# Side-chain swaps in a minibinder against a MerR-type protein

The target was an HTH merR-type domain-containing protein from Pseudomonadota.

Target sequence: MKIGELAALAGCETETIRFYEKQGLLAAPARTTSGYRTYQQRHLEDLQFIRHCRAFDMSLSLVRQLLKFREDPSQPCGQVNTLIDEQLGNLDTQLTQLHQLKADLQALRELCQDDHQAKDCEILKNLVHPCASDCVQHR

Starting binder: MKFDLTLSEKIVVRRLVRKLHDRLGREPTDEEILDGYEEVLEELGGGWSSSLRDYSPEDIVEIARIFYREEFQ

The two are predicted to dock like this:
Amino acid sequence: MKIGELAALAGCETETIRFYEKQGLLAAPARTTSGYRTYQQRHLEDLQFIRHCRAFDMSLSLVRQLLKFREDPSQPCGQVNTLIDEQLGNLDTQLTQLHQLKADLQALRELCQDDHQAKDCEILKNLVHPCASDCVQHR
Amino acid sequence: MKFDLTLSEKIVVRRLVRKLHDRLGREPTDEEILDGYEEVLEELGGGWSSSLRDYSPEDIVEIARIFYREEFQ
């Protein structure tokens, strides 16, 4: 199949396919006698695998490691499980950071619960006058 | 766009372009993008570090310009 057909079947742009070829994630296609790229069913399967992994927030490096296990399916699943556990750890770190930010903003929001005027709002006062015990240093 | 970015990669890039816009008030140079990227990685730490390190410096610059122009143009 030509690159346009592969792109349509995978639901991505042709430039994305060329990028994955450049990164070594997708095998180089054969060429016709006219010099056009010709992709096979295995290219579609690999491209779908790459895109599914990327949807789980996996880095290009992690995707590359998982593709290696697809080429040698005799390897034990324990190594794949380790890579997935590492990705779960990365996601946990990200969630903890976002959860802390949300908790900090919720605490700030609770300083002013009624229809006060802005001049009397503790939220605005705490954003203007950081104190040493409850303030974050500005960057 | 040609980069099929993950959620983490988008967050890093958005933080980068917002930081540069706040500091400069103009579209950054290639060098400013790459220096700012290292700063953002250091600030985020942990599971965010290296998320764009698999990209060439040329690709990082291209990604950052796409996101900068989308947000501030």
């Amino acid at each position: 199949m030509k690159i346009g057909e592969l792109a349509a079947l995978a639901g991505c742009e042709t430039e994305t396919i060329r990028f994955y070829e450049k990164q070594g994630l997708l095998a180089a296609p054969a060429r016709t006698t006219s010099g056009y790229r010709t992709y096979q069913q295995r290219h579609l399967e690999d491209l779908q695998f790459i895109r599914h992994c990327r949807a789980f927030d996996m880095s290009l490096s992690l995707v590359r490691q998982l593709l290696k296990f697809r080429e040698d399916p005799s390897q034990p699943c324990g190594q794949v499980n380790t890579l997935i556990d590492e990705q779960l750890g990365n996601l946990d770190t990200q969630l903890t950071q976002l959860h802390q930010l949300k908790a900090d903003l919720q605490a700030l929001r609770e300083l002013c619960q009624d229809d006060h005027q802005a001049k009397d709002c503790e939220i605005l006062k705490n954003l203007v006058h950081p104190c040493a015990s409850d303030c974050v240093q500005h960057r | 766009m040609k980069f099929d970015l993950t959620l983490s990669e988008k967050i890093v890039v958005r933080r980068l372009v917002r930081k540069l816009h706040d500091r400069l008030g103009r579209e950054p140079t290639d060098e400013e993008i790459l220096d700012g990227y290292e700063e953002v990685l250091e600030e985020l730490g942990g599971g965010w570090s290296s998320s764009l390190r698999d990209y060439s410096p040329e690709d990082i610059v291209e990604i950052a310009r796409i996101f900068y122009r989308e947000e501030f143009q």

All structures and binding changes described here were computed, not observed.

## The binder's N-terminal loop and first helix

Given alanine in place of Phe3 and asparagine in place of Asp4, the first candidate was expected to fall short of the starting binder, which remained the baseline. Ala3 lost the ring's packing against target Phe19. Neutral Asn4 hydrogen-bonded to target Thr16 but gave up a salt bridge to target Arg51 and a hydrogen bond to target Tyr20.

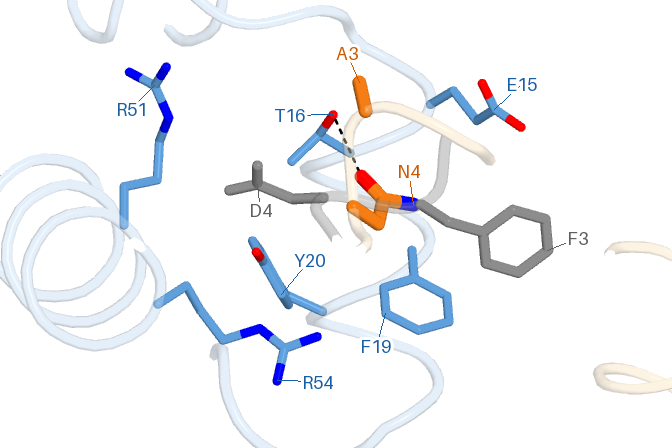
Alanine in place of Phe3 and asparagine in place of Asp4 near target Phe19, Tyr20 and Arg51, with old side chains gray, new ones orange and target residues blue. These views use one predicted model apiece and draw its polar contacts as dashes; a bond that most other predictions lack is treated as absent in the text.

Alanine in place of Ser8, with leucine in place of Trp48, seemed to hurt predicted binding. Without its hydroxyl, binder position 8 lost side-chain hydrogen bonds to target Asp57 and Gln94. Leu48 still lay against target Gln94 and Gln97 but lost the hydrogen bond to the latter.

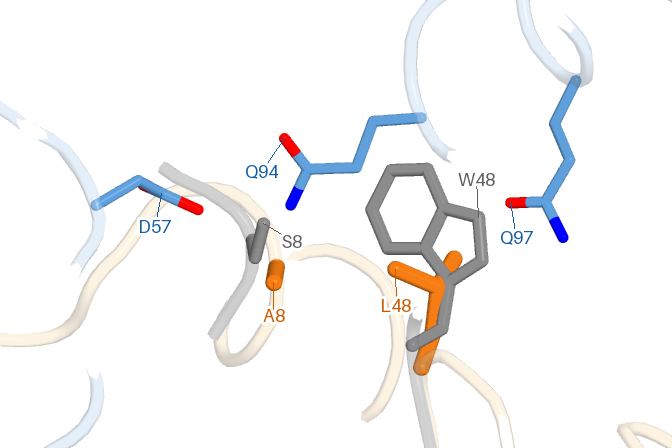
Alanine in place of Ser8 and leucine in place of Trp48, near target Asp57, Gln94 and Gln97.

With aspartate in place of Ser8 and phenylalanine in place of Trp48, the modelled hold loosened sharply. No reliable pose emerged, so repulsion between Asp8 and target Asp57 was only a plausible guess.

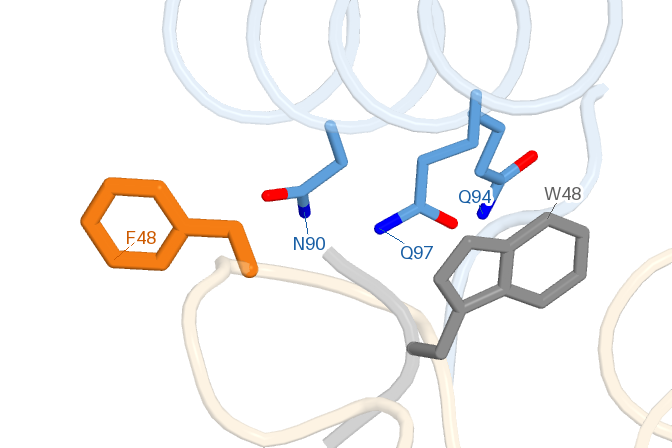
Phenylalanine in place of Trp48, overlaid on the earlier pose, near target Asn90, Gln94 and Gln97.

For proline in place of Met1 and arginine in place of Leu7, the prediction was better binding, and this candidate became the baseline. Arg7 kept leucine's backbone hydrogen bond to target Asp57, while its long, positive side chain added a salt bridge there and a hydrogen bond to target Gln94. The backbone bond from binder position 1 moved from target Glu13 to Thr16, so either swap may have contributed.

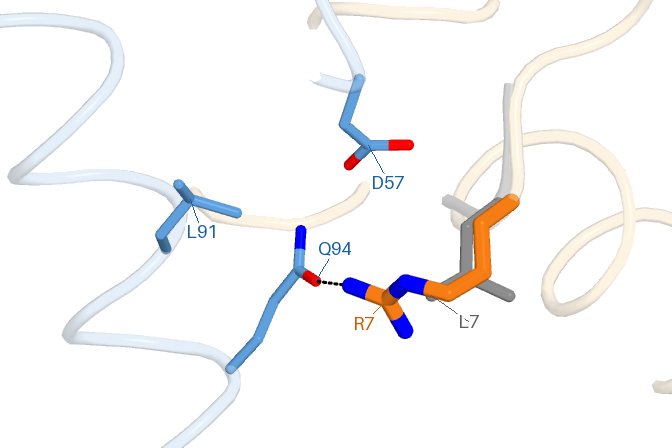
Arginine in place of Leu7, near target Asp57, Leu91 and Gln94.

Given histidine in place of Thr6 and valine in place of Trp48, the candidate was expected to fall far below the baseline. Thr6 had nestled against target Arg54 and Asp57, hydrogen-bonding to the latter. A bulkier ring may not have fitted, but the pose was too uncertain to tell.

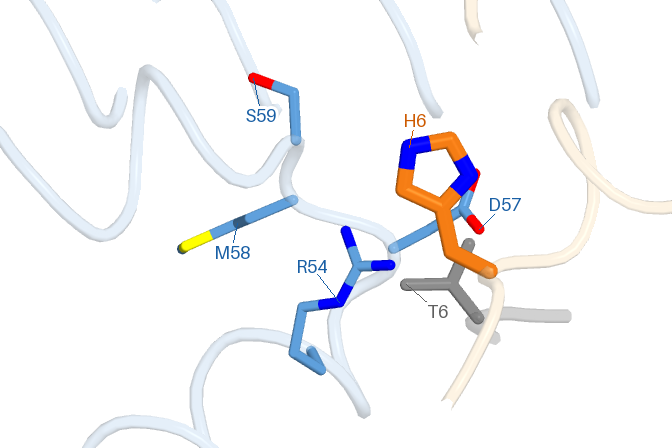
Histidine in place of Thr6, near target Arg54 and Asp57.

## The binder's long loop and nearby helices

Glutamate in place of Asp54 and aspartate in place of Tyr55 appeared to weaken computed binding. Glu54 lost the hydrogen bonds to target Leu60 and Ser61. Small, charged Asp55 replaced neither tyrosine's packing against the hydrophobic target residues Phe19 and Leu60 nor its hydrogen bond to target Arg54.

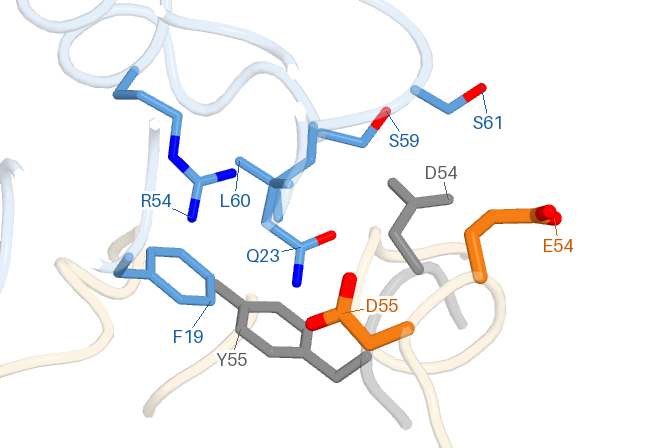
Glutamate in place of Asp54 and aspartate in place of Tyr55, near target Phe19, Leu60 and Ser61.

With tyrosine in place of Trp48 and alanine in place of Ser51, the predicted grip tightened, and both swaps were kept. The contacts did not explain why. Tyr48 still rested on target Gln94 but no longer on Gln97, and binder position 51 had no lasting contact before or after.

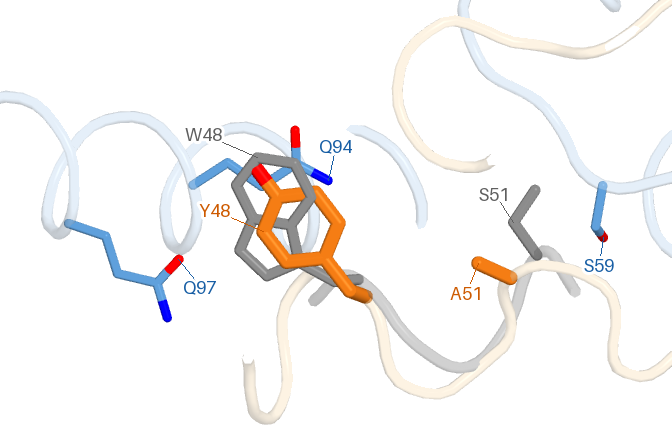
Tyrosine in place of Trp48 and alanine in place of Ser51, near target Ser59, Gln94 and Gln97.

For glutamine in place of Glu9 and valine in place of Leu44, the forecast was much weaker binding, without a trustworthy pose. Gln9 lacked the charge behind a salt bridge to target Arg54. Valine, a poorer helix former, may also have disturbed the backbone through which Leu44 had bonded to target Gln97.

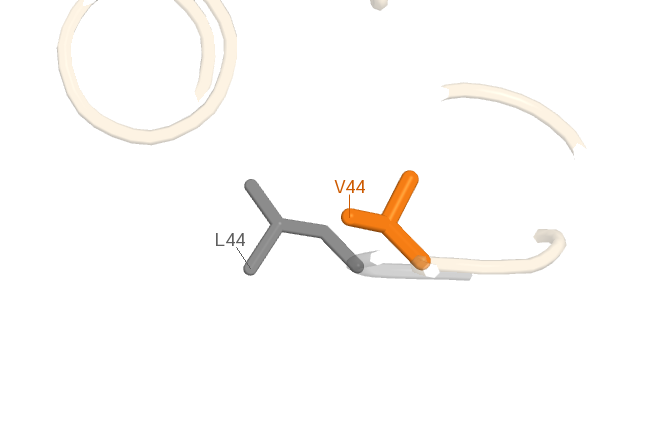
Valine in place of Leu44, with no target residue near enough to draw.

Alanine in place of Ser50 and glycine in place of Asp54 seemed to help predicted binding, and both joined the baseline. The new residues only grazed the target, but the backbone of binder Arg53 gained hydrogen bonds to the backbone of target Leu60 and Ser61. Glycine's flexibility may have let the loop settle there.

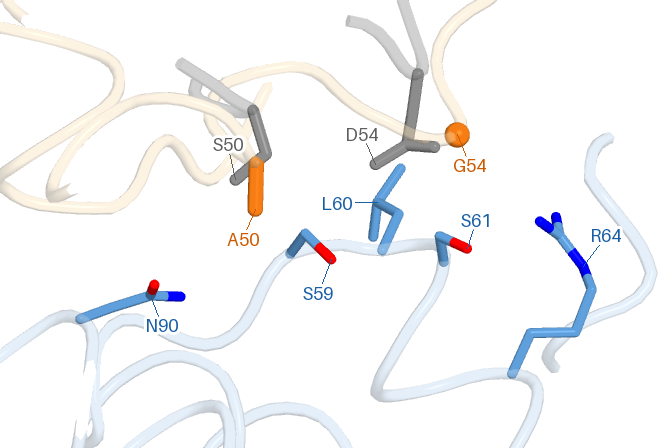
Alanine in place of Ser50 and glycine in place of Asp54, near target Ser59, Leu60 and Ser61.

## Around target Phe19, Asp57 and Gln94

Given leucine in place of both Phe3 and Gly47, the candidate was expected to trail the baseline badly. Leu3 still met target Phe19, and Leu47 lay against target Thr93, Gln94 and Gln97. However, binder positions 1, 44 and 47 lost their backbone hydrogen bonds to the target, suggesting that the new packing came at the cost of backbone fit.

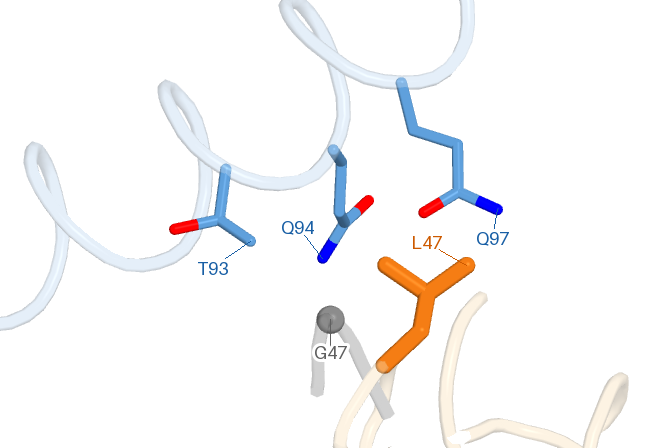
Leucine in place of Gly47, with the old binder overlaid on the new pose, near target Thr93, Gln94 and Gln97.

With lysine in place of Pro1 and tyrosine in place of Thr6, the computed hold slackened greatly. Lys1 preserved the backbone bond to target Thr16. Tyr6 leaned on target Arg54 and Ala55 but lost threonine's contacts with target Asp57, again suggesting that this site suited a small polar residue.

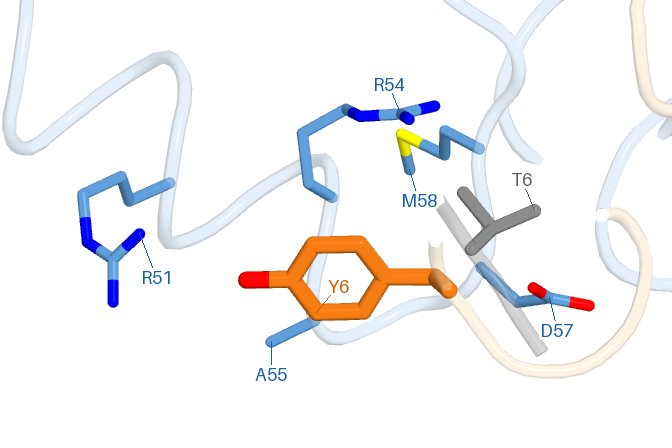
Tyrosine in place of Thr6, near target Arg54, Ala55 and Asp57.

For glutamine in place of both Lys2 and Ser8, the prediction was poorer binding. Binder position 2 shifted from target Phe19 to Glu15. Gln8 still bonded to target Gln94 and the backbone of target Asp57, but binder Thr6 lost its bond to that aspartate, perhaps displaced by the longer side chain.

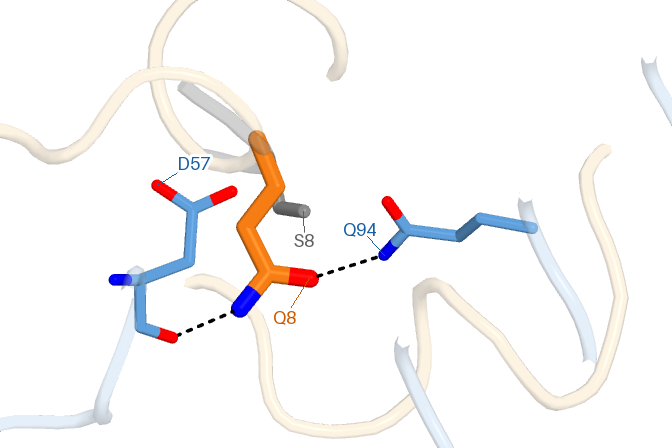
Glutamine in place of Ser8, near target Asp57 and Gln94.

Given methionine in place of Pro1 and phenylalanine in place of Tyr48, the candidate was expected to roughly equal the baseline, which stayed. Met1 bonded to target Glu13 through its backbone, while binder Lys2 took over the bond to target Thr16. Phe48 kept the packing against target Gln94, suggesting that tyrosine's hydroxyl was dispensable and that Asp8 was the likelier culprit in the earlier Phe48 candidate.

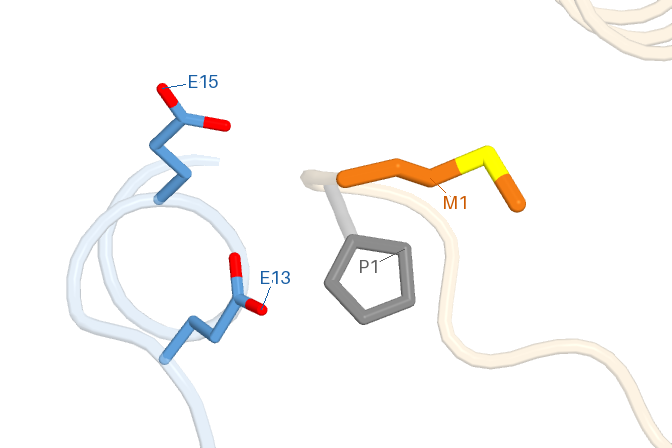
Methionine in place of Pro1, near target Glu13 and Glu15.

## Along target Arg54 to Ser61

Arginine in place of Tyr48 and phenylalanine in place of Tyr55 appeared to harm modelled binding. Arg48 left target Gln94 and only brushed target Glu86 and Asn90, while binder Leu44 and Gly47 lost their backbone bonds to the target. Phe55 retained its packing but had no hydroxyl for target Arg54.

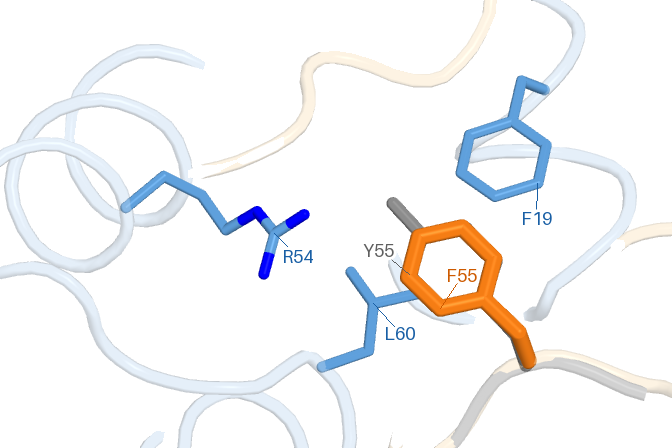
Phenylalanine in place of Tyr55, near target Phe19, Arg54 and Leu60.

With aspartate in place of Leu5 and isoleucine in place of Ala50, the predicted grip weakened severely. Both old residues had only skimmed the target and no dependable pose emerged, so contacts offered no explanation.

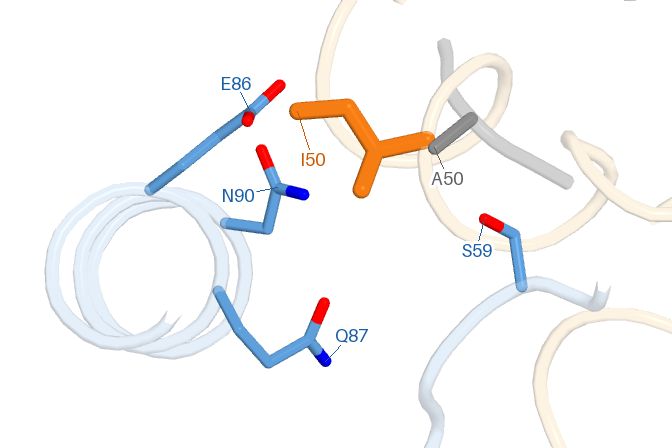
Isoleucine in place of Ala50, overlaid on the earlier pose, near target Ser59, Glu86 and Asn90.

For leucine in place of Arg7 and aspartate in place of Arg53, the computed verdict was weaker binding. Both positions kept their backbone bonds, but Leu7 lost the hydrogen bond to target Gln94, and Asp53 the packing against target Ser61. This fitted a useful role for Arg7 without isolating it.

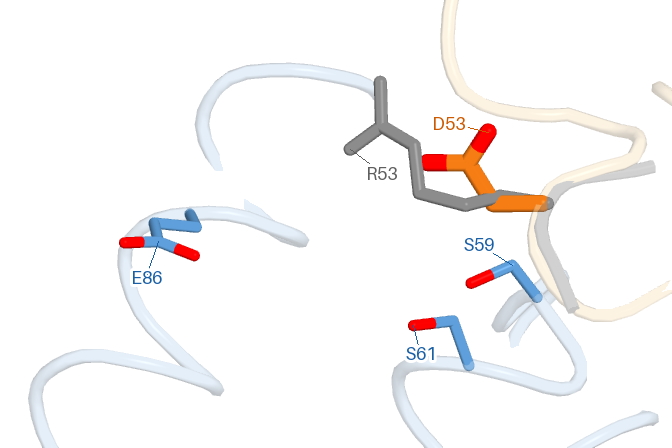
Aspartate in place of Arg53, near target Ser59, Ser61 and Glu86.

Given proline in place of Leu44 and leucine in place of Tyr55, the candidate was expected to fall far short of the baseline. Pro44 lost the backbone bond to target Gln97, possibly by distorting its own helix. Leu55 still met target Phe19 and Leu60 but lacked the hydrogen bond to target Arg54.

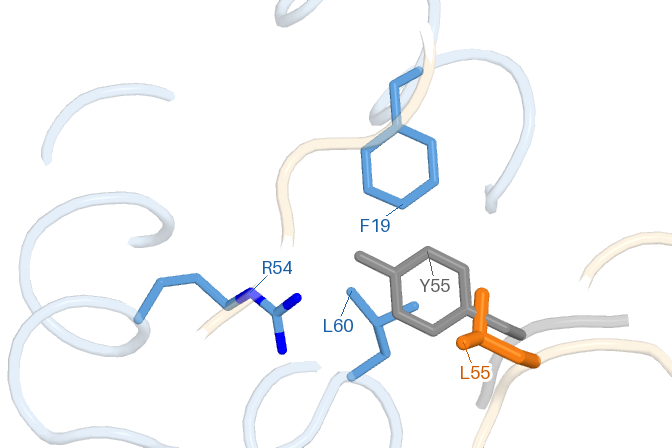
Leucine in place of Tyr55, near target Phe19, Arg54 and Leu60.

## The whole interface

The best design carried Pro1, Arg7, Tyr48, Ala50, Ala51 and Gly54. It had a confidently modelled interface and was predicted to bind far better than the start.

Final binder: PKFDLTRSEKIVVRRLVRKLHDRLGREPTDEEILDGYEEVLEELGGGYSAALRGYSPEDIVEIARIFYREEFQ

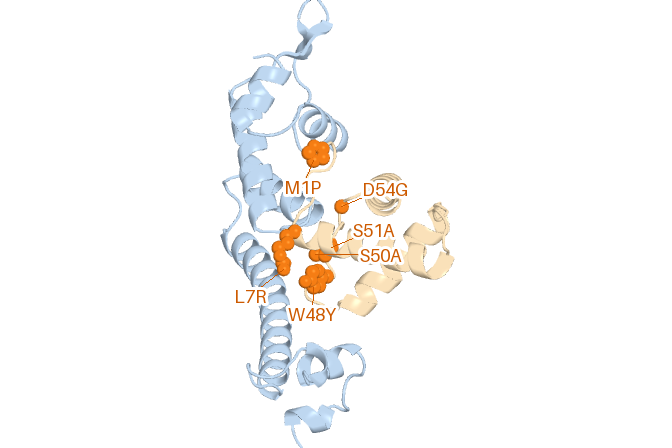
The final complex, with the target pale blue, the binder pale orange and side chains that differ from the start as orange spheres.

The predictions favored a binder with acidic Asp4 and Glu9 facing target Arg51 and Arg54, and with small, hydroxyl-bearing Thr6 and Ser8 at target Asp57. Binder Phe3 and Tyr55 covered target Phe19, with the tyrosine also reaching target Leu60 and Arg54. Target Gln94 was best served by binder Arg7 and a tyrosine or phenylalanine at position 48. Glycines at binder positions 47 and 54 accompanied backbone hydrogen bonds from the long loop, while Leu44 supplied another to target Gln97.

Because swaps came in pairs, these preferences remained inferences. The predictions disfavored candidates that added bulk at binder positions 6, 8, 47 or 50, placed aspartate at 5 or 8, neutralized Asp4 or Glu9, put valine or proline at 44, or removed the hydroxyl of Tyr55.